Q: What is the target, and where does the binder sit on it?

A: The target is the alpha subunit of isoquinoline 1-oxidoreductase, or a domain of it. The modelled site combines a largely nonpolar patch of strands, loops and a short helical stretch with a neighbouring area of charged side chains, a histidine and a phenylalanine. Every structure and every verdict on binding here comes from computation, not from experiment.

Q: The target sequence is: MHKQEPITFHVNGVPVSLDIAADAPLLNVLRNDLCLNGPKFGCGLGECGACTVLVDGVAARSCVIPLAGVAARHVTTLDGLEQDGRLDPVQQAFIDEQGAQCGYCLNGMIMTIKALLLRSPTPSEDEIRHELDFNLCRCGTHVEILRAALRAVELQRGRQ

The starting design, a 64-residue minibinder, is: GPDDPIYQYYAEEAVRQYELAHGPVDDEESIDKALEEMLRRFPPKLREEAREAFLDYIEERRNQ

A model of the two together, with the target as the first chain:
Amino acid sequence: MHKQEPITFHVNGVPVSLDIAADAPLLNVLRNDLCLNGPKFGCGLGECGACTVLVDGVAARSCVIPLAGVAARHVTTLDGLEQDGRLDPVQQAFIDEQGAQCGYCLNGMIMTIKALLLRSPTPSEDEIRHELDFNLCRCGTHVEILRAALRAVELQRGRQ
Amino acid sequence: GPDDPIYQYYAEEAVRQYELAHGPVDDEESIDKALEEMLRRFPPKLREEAREAFLDYIEERRNQ
């Protein structure tokens, strides 16, 4: 008798093993089975960015990735960016400059900028603009978002 | 590699997002541009594997 094996991966540094359908959307597993509320359900089609997480440091739209797609990988959600009781510089920067706007857009922007800073710690303003345009679905607040991204670079540098 | 499910989803996403913004990914220029946009999202050490997966996905699309 052939039976699906549990799917094992890491979430925010913690190993998990789940006996859940391999084709279950990763977003649903993160929110419902693991109770992680950082990634948000938005369009459900991989288009808006509200569901963005990191998989091995790369930004990924969790609503269109099946659970099997992250087997043996490391998933990071917004919930896992805080370390030692301190917010990540990107989280802090968006709080400082955005005033806690919509949580759906905020998750997508924070995770997208975090992914950028992991691969390019001192991005140019043009690089930041390009990254934000790719992942923004409905934004009339580009100035505030750009300021937050630039502030994140400053905060990261100040923490050394 | 190209057999890794997550890279298949990255390639599919890259093509879908490019097509939403710019039109079909169906000629050498559009393929090169979509690939360039995809690779920017990866750290340098992962880009060769991501490139391979993207090109394999494009080849699969052409053979359907």
């Amino acid at each position: 008798m052939h039976k699906q094996e549990p799917i094992t991966f890491h979430v925010n540094g913690v190993p998990v093993s789940l006996d859940i359908a391999a084709d279950a959307p990763l977003l649903n597993v993160l929110r419902n089975d693991l109770c992680l509320n950082g990634p948000k359900f938005g369009c459900g089609l991989g288009e808006c960015g509200a569901c963005t997480v990191l998989v091995d440091g790369v930004a990924a739209r969790s609503c269109v990735i099946p659970l099997a797609g992250v087997a043996a990988r490391h998933v990071t959600t917004l919930d896992g960016l805080e370390q030692d009781g301190r917010l990540d510089p990107v989280q802090q920067a968006f709080i400082d400059e955005q005033g806690a706007q919509c949580g759906y857009c905020l998750n997508g922007m924070i995770m997208t900028i975090k992914a950028l800073l992991l691969r390019s710690p001192t991005p140019s303003e043009d690089e930041i603009r390009h990254e934000l345009d790719f992942n923004l679905c409905r934004c009339g607040t580009h100035v505030e978002i750009l300021r937050a991204a630039l502030r994140a670079v400053e905060l990261q540098r100040g923490r050394q | 590699g190209p057999d890794d499910p997550i890279y298949q989803y990255y390639a599919e996403e890259a093509v879908r997002q490019y097509e939403l913004a710019h039109g079909p990914v169906d000629d050498e220029e559009s393929i090169d541009k979509a690939l360039e946009e995809m690779l920017r999202r990866f750290p340098p050490k992962l880009r060769e594997e991501a490139r391979e997966a993207f090109l394999d996905y494009i080849e699969e699309r052409r053979n359907q």

How do the two meet?

A: Along the binder's first helix, P5 rests on target G69, I6 on V55, I65, G69 and R73, Y9 on I65, Y10 on V58 and A60, and Q17 on F134. Binder D4 and E13 form salt bridges with target R73 and R61, respectively. From the second helix, E37 and R40 hydrogen-bond to target H130, R40 has a backbone hydrogen bond with target R119, and R41 lies against target F134. Just beyond, binder F42 covers target V58. Each mutant is compared with the parent, meaning the best design so far.

Q: How does R41N, in the binder's second helix, fare?

A: It ranks worse, so the parent stays. Arginine lies against target F134, whereas the shorter asparagine leaves that ring and hydrogen-bonds to target R119. Binder R16 also gains a hydrogen bond to the backbone of target G46. The new bonds apparently do not repay the loss of a long side chain's packing.

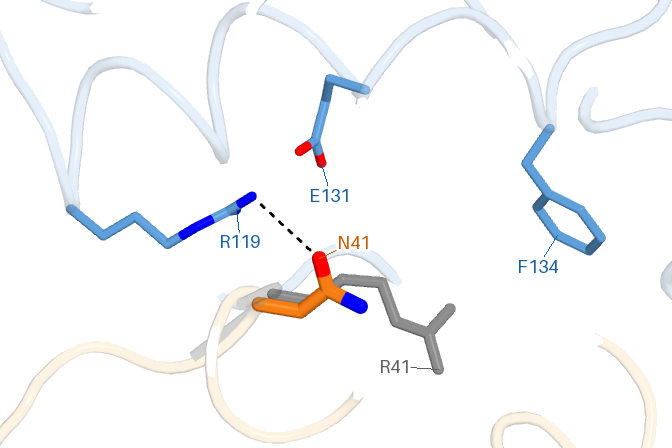
R41N is shown near target R119, E131 and F134, with the old side chain gray, the new one orange and target residues blue. These views use one predicted model apiece and draw its polar contacts as dashes; the text follows the consensus of the predictions, so the two can differ.

Q: What about L46T, in the third helix?

A: The ranking hardly moves, and the mutation is not kept. Leucine only grazes target D56 and V58, and the smaller threonine has no lasting contact, so there seems to be little to lose.

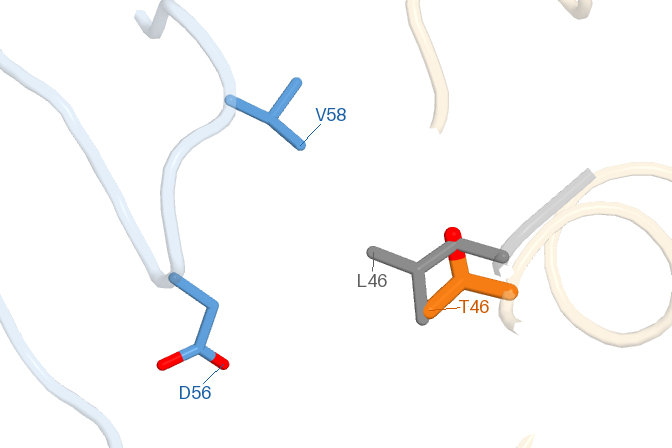
L46T is shown beside target D56 and V58.

Q: What does R41P do?

A: This mutant ranks worse and is set aside. The parent's arginine meets target F134, but with proline the binder cannot be placed reliably, so there are no new contacts to read. Proline lacks both arginine's reach and a backbone NH for helical hydrogen bonding, and either could matter.

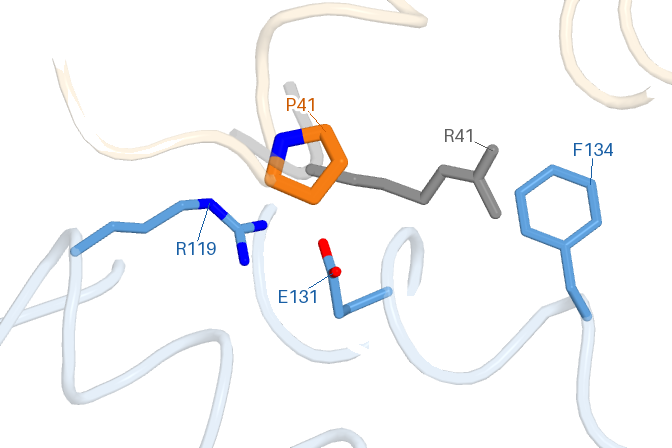
R41P appears with target R119, E131 and F134.

Q: And E37Q, a turn earlier in the second helix?

A: It ranks about level with the parent, which keeps E37. The glutamate's hydrogen bond to target H130 gives way to glutamine resting against target F134. Meanwhile binder R41 gains a salt bridge with target E131 but comes near the like charge of target R61. These gains and losses may cancel.

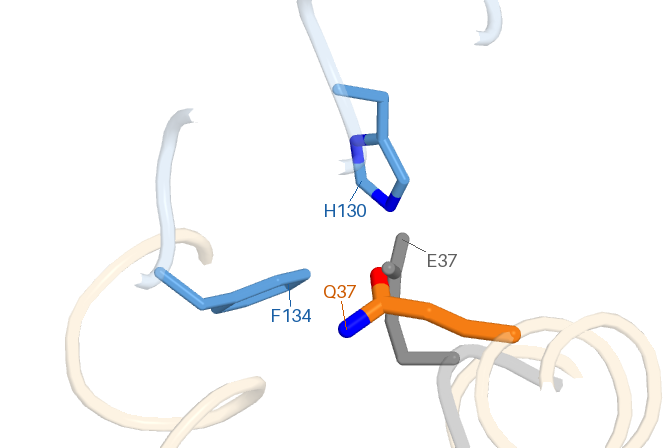
E37Q is drawn with target H130 and F134.

Q: How does the charge reversal R41E turn out?

A: It ranks worse, and arginine stays. In place of the parent's contact with target F134, there is no dependable arrangement of the complex. Repulsion from nearby target E131 is plausible, as is the loss of side-chain length, but neither can be confirmed without a trustworthy structure.

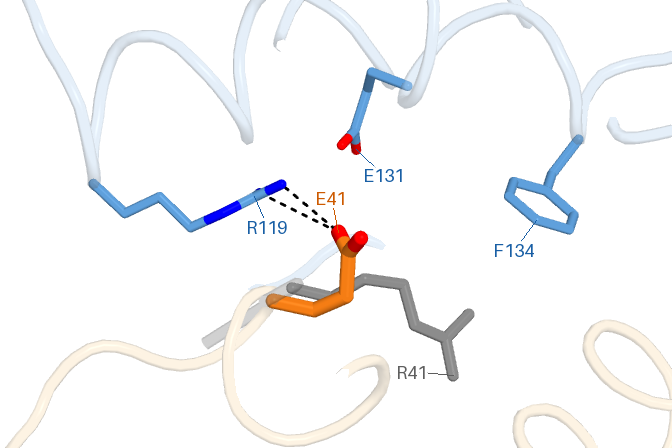
R41E is seen alongside target R119, E131 and F134.

Q: What happens next door, with R40Y?

A: The rank is essentially unchanged, so the parent stands. The backbone hydrogen bond with target R119 survives, and tyrosine leans on target H130 where arginine hydrogen-bonds to it. Binder Q17 loses touch with target F134. The histidine appears to accept either kind of partner.

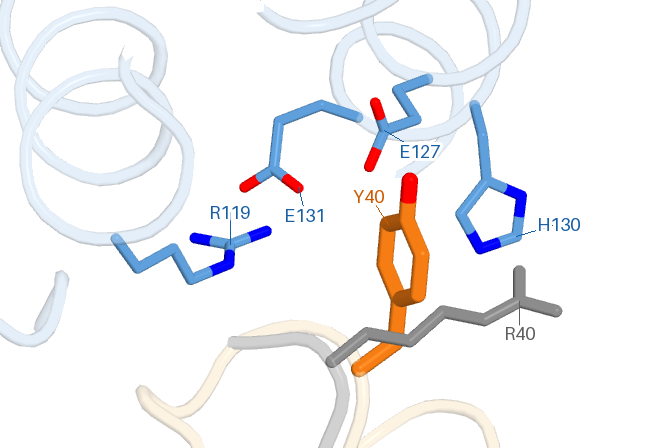
R40Y is shown among target R119, E127, H130 and E131.

Q: Where does L46N rank?

A: About where the parent does, and it is not adopted. Asparagine gives up leucine's faint contact with target D56 and V58. Elsewhere, binder R40 gains a salt bridge with target E131 while approaching the positive charge of target R119, with no evident net effect.

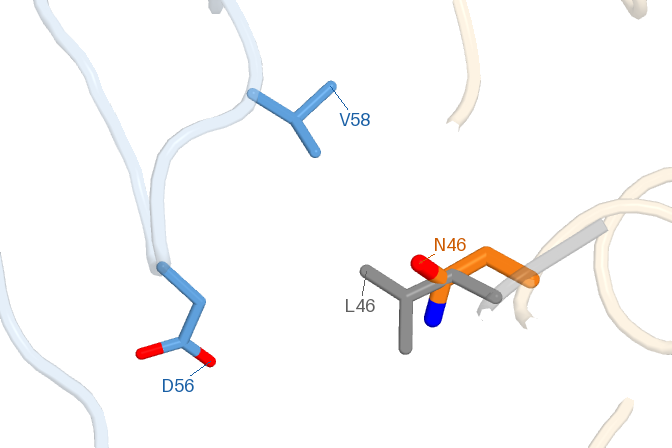
L46N appears next to target D56 and V58.

Q: What comes of Q17R, in the first helix?

A: It ranks far better and becomes the parent. Like glutamine, arginine lies against target F134, and its one new feature is closeness to target R61, a like charge that would normally count against it. The contacts therefore do not explain the gain. One possibility is that the flat, positive guanidinium group suits the aromatic ring well enough to outweigh the repulsion.

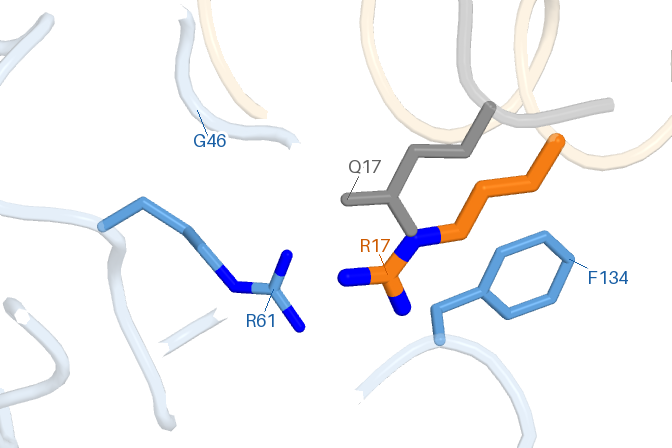
Q17R is drawn with target G46, R61 and F134.

Q: With R17 in place, what does I6L do?

A: The mutant ranks better, so the parent now carries I6L+Q17R. Near the start of the first helix, leucine meets the same target residues as isoleucine: V55, I65, G69 and R73. Binder P5 loses its contact with target G69. Leucine branches farther from the backbone and generally favors helices more, so a better fit or a steadier helix may be responsible, though the contacts show neither.

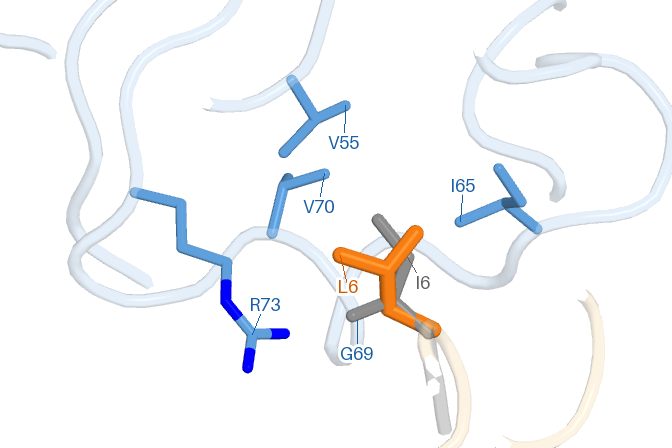
I6L is shown among target V55, I65, G69, V70 and R73.

Q: And Y7M, one residue along?

A: It makes no real difference to the rank, and Y7 stays. In this parent the tyrosine rests against target R73, which methionine only brushes. Binder P5 regains target G69, and binder Y10 adds hydrogen bonds to the backbone of target V58 and A59, perhaps making up the loss.

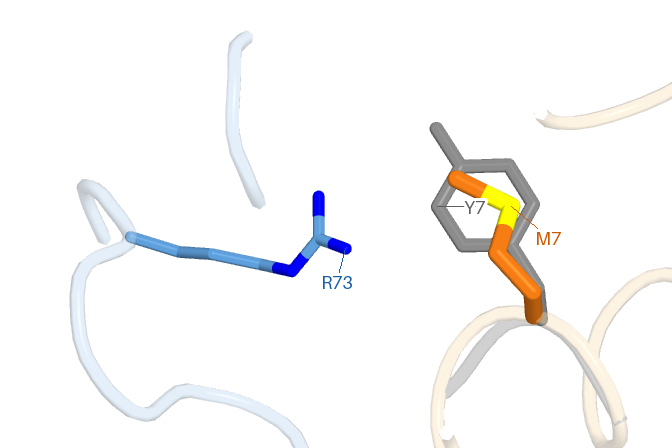
Y7M is seen beside target R73.

Q: How does D3E, in the binder's opening loop, compare?

A: It ranks much the same and is not kept. Neither residue holds a contact with the target, and the mutation preserves the negative charge, so the interface probably feels little of it.

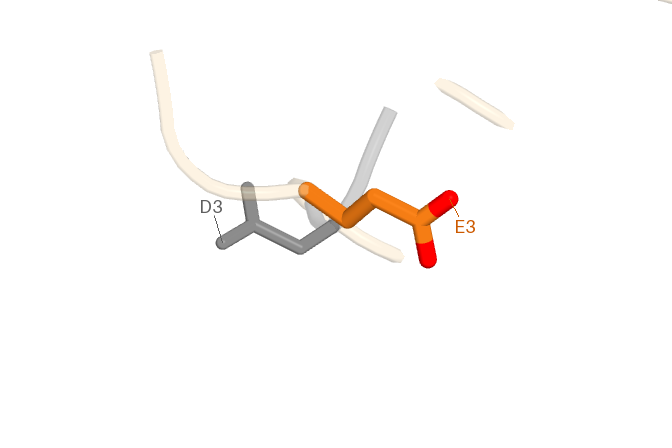
D3E is shown with no target residue near enough to draw.

Q: What does R41Y give?

A: A rank close to the parent's, so arginine remains. In the current parent, R41 hydrogen-bonds to the backbone of target H130 and forms a salt bridge with target E131. Tyrosine keeps both partners, hydrogen-bonding to H130 and lying against E131. Size combined with hydrogen bonding may count for more than positive charge here, although asparagine, proline and glutamate are judged against a different parent.

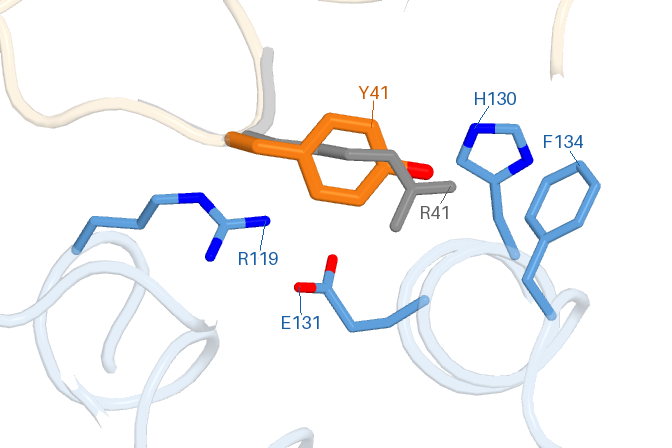
R41Y appears with target R119, H130, E131 and F134.

Q: What about an aromatic ring in the first helix, with L6Y?

A: The two designs rank about equally, and leucine stays. Tyrosine still meets target V55, G69 and R73 and adds a hydrogen bond to the V55 backbone, but it loses target I65. Its neighbours adjust: binder P5 moves from target P66 to A68, binder Y7 leaves target R73, and binder Y10 trades contact with target A60 for hydrogen bonds to the backbone of V58 and A59. The patch seems to accommodate a ring without rewarding it.

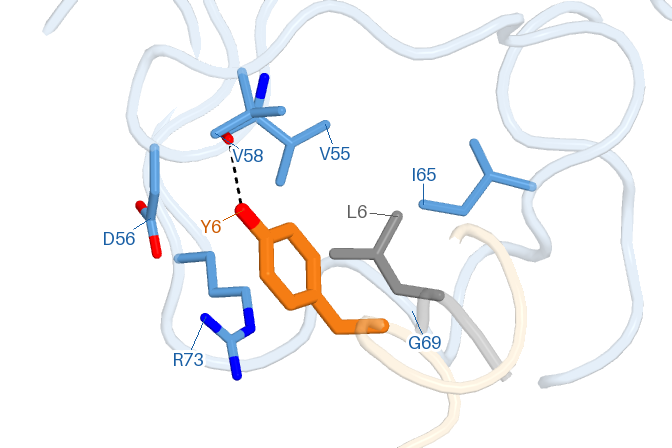
L6Y is drawn among target V55, D56, V58, I65, G69 and R73.

Q: How does P5F fare, at the start of that helix?

A: It ranks worse and is dropped. Proline and phenylalanine both rest on target P66, so the contacts give no reason. Proline often suits the first turn of a helix, and its rigidity may help position binder L6.

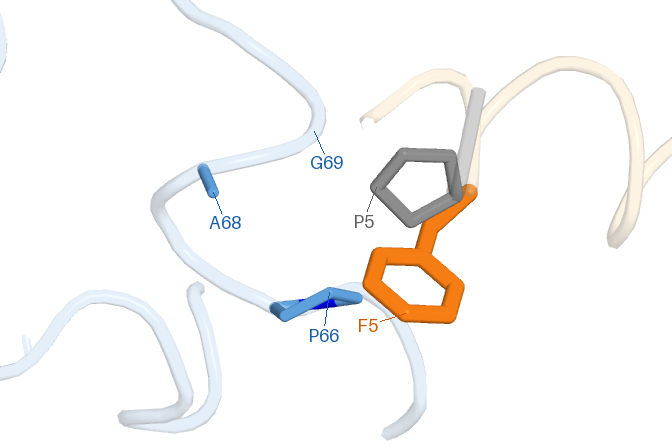
P5F is shown with target P66, A68 and G69.

Q: What is the result of R17L?

A: It ranks far worse, and R17 is retained. Leucine still touches target F134 and lies against target R61 without the like charge. Binder E13 gains contact with target R61, binder L20 with target E47, and binder R16 hydrogen-bonds to the backbone of target L45. Yet at the helix's start, binder P5, L6 and Y7 lose target P66, G69 and R73, respectively. The helix may shift at that end's expense. With both glutamine and leucine far behind arginine, merely touching F134 appears insufficient.

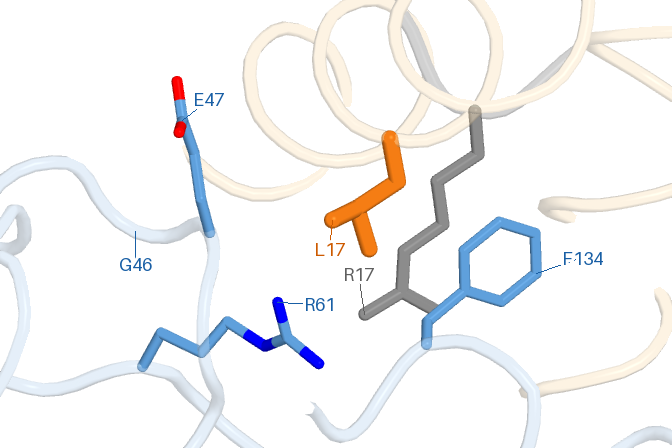
R17L is seen near target G46, E47, R61 and F134.

Q: And L6Q?

A: This one ranks far worse, leaving the parent as it is. Leucine nestles among target V55, I65, G69 and R73, while the glutamine mutant has no reliable placement. Burying a polar amide on this mostly nonpolar surface is probably costly. Isoleucine, leucine and tyrosine all offer it a substantial hydrophobic face.

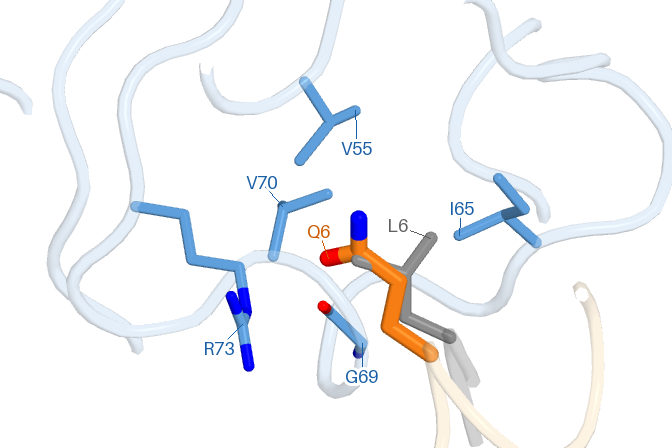
L6Q appears among target V55, I65, G69, V70 and R73.

Q: What does a larger side chain do in the third helix, as in L46Y?

A: The ranking holds about steady, and the mutation is not carried forward. Tyrosine settles against target D56, where leucine only skims D56 and V58. Firmer contact at what looks like the rim of the site brings no predicted benefit.

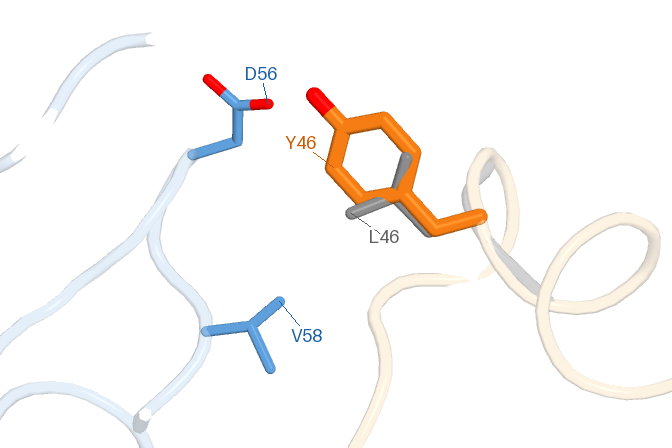
L46Y is drawn beside target D56 and V58.

Q: How about F42Y, in the loop after the second helix?

A: It ranks far worse, so phenylalanine stays. Both rings cover target V58, but in the mutant binder L6 loses target I65, and binder E49 loses the salt bridge it makes with target R73 in the parent. Binder E13 gains one with target R61. The added hydroxyl may be hard to accommodate, nudging the binder enough to disturb contacts some distance away.

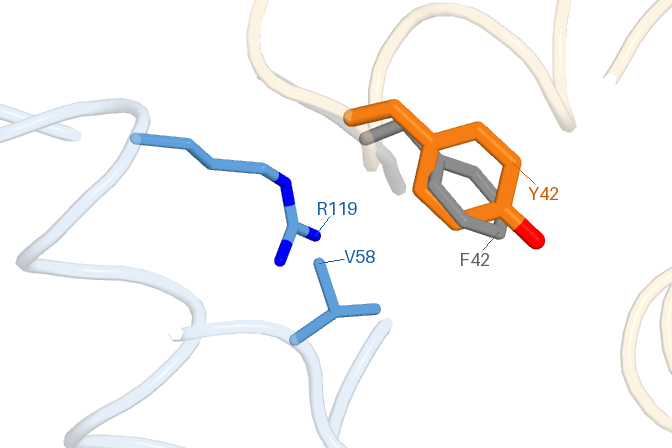
F42Y is shown with target V58 and R119.

Q: Where does L46F land?

A: Roughly even with the parent, which keeps leucine. Phenylalanine makes fuller contact with both target D56 and V58. As threonine, asparagine and tyrosine also leave the rank about the same, this position seems to contribute little to predicted binding.

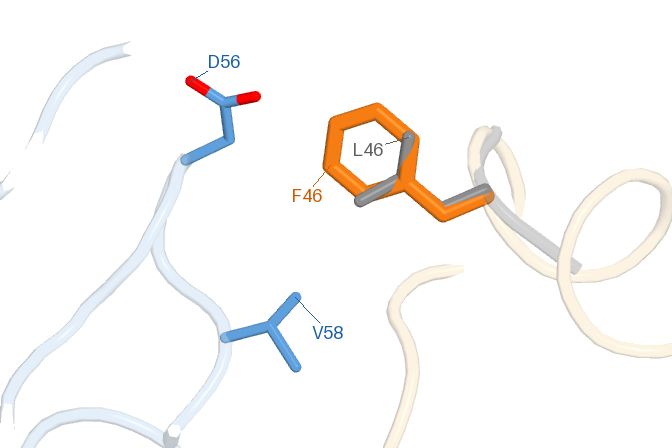
L46F appears alongside target D56 and V58.

Q: Which design is best overall?

A: The one carrying I6L+Q17R, which ranks far better than the start and has a confidently predicted interface. Its sequence is: GPDDPLYQYYAEEAVRRYELAHGPVDDEESIDKALEEMLRRFPPKLREEAREAFLDYIEERRNQ

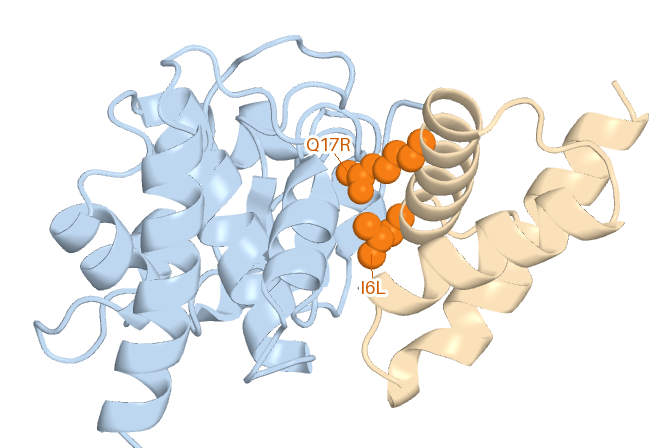
The whole final complex is shown with the target pale blue, the binder pale orange and the side chains changed by I6L+Q17R as orange spheres.

Q: What does this target want from a binder?

A: The predictions favor a first helix that spans the site, with hydrophobic packing at one end and arginine at the other. Position 6 needs a sizeable nonpolar surface against target V55, I65, G69 and R73: leucine ranks above isoleucine, and tyrosine roughly matches leucine. At position 17, arginine beside target F134 is strongly preferred to glutamine or leucine, despite the nearby positive charge of target R61. Proline is favored over phenylalanine at position 5. Outside that helix, the predictions favor phenylalanine at 42, over target V58, and a large hydrogen-bonding side chain at 41, arginine or tyrosine, facing target H130 and E131.

Other binder residues support the modelled interface, though no mutant tests them. Y9 lies on target V64 and I65, Y10 on V58 and A60, L20 on F134 and P43 on V58, while D4 and E49 form salt bridges with target R73. Binder positions 3, 7, 37, 40 and 46 tolerate the mutations tried without gaining from them.

The predictions weigh most heavily against glutamine at 6, giving up arginine at 17 and adding a hydroxyl to the ring at 42. They also disfavor asparagine, proline or glutamate at 41. An added contact does not by itself improve predicted binding, so each mutation is best judged by what happens across the whole interface.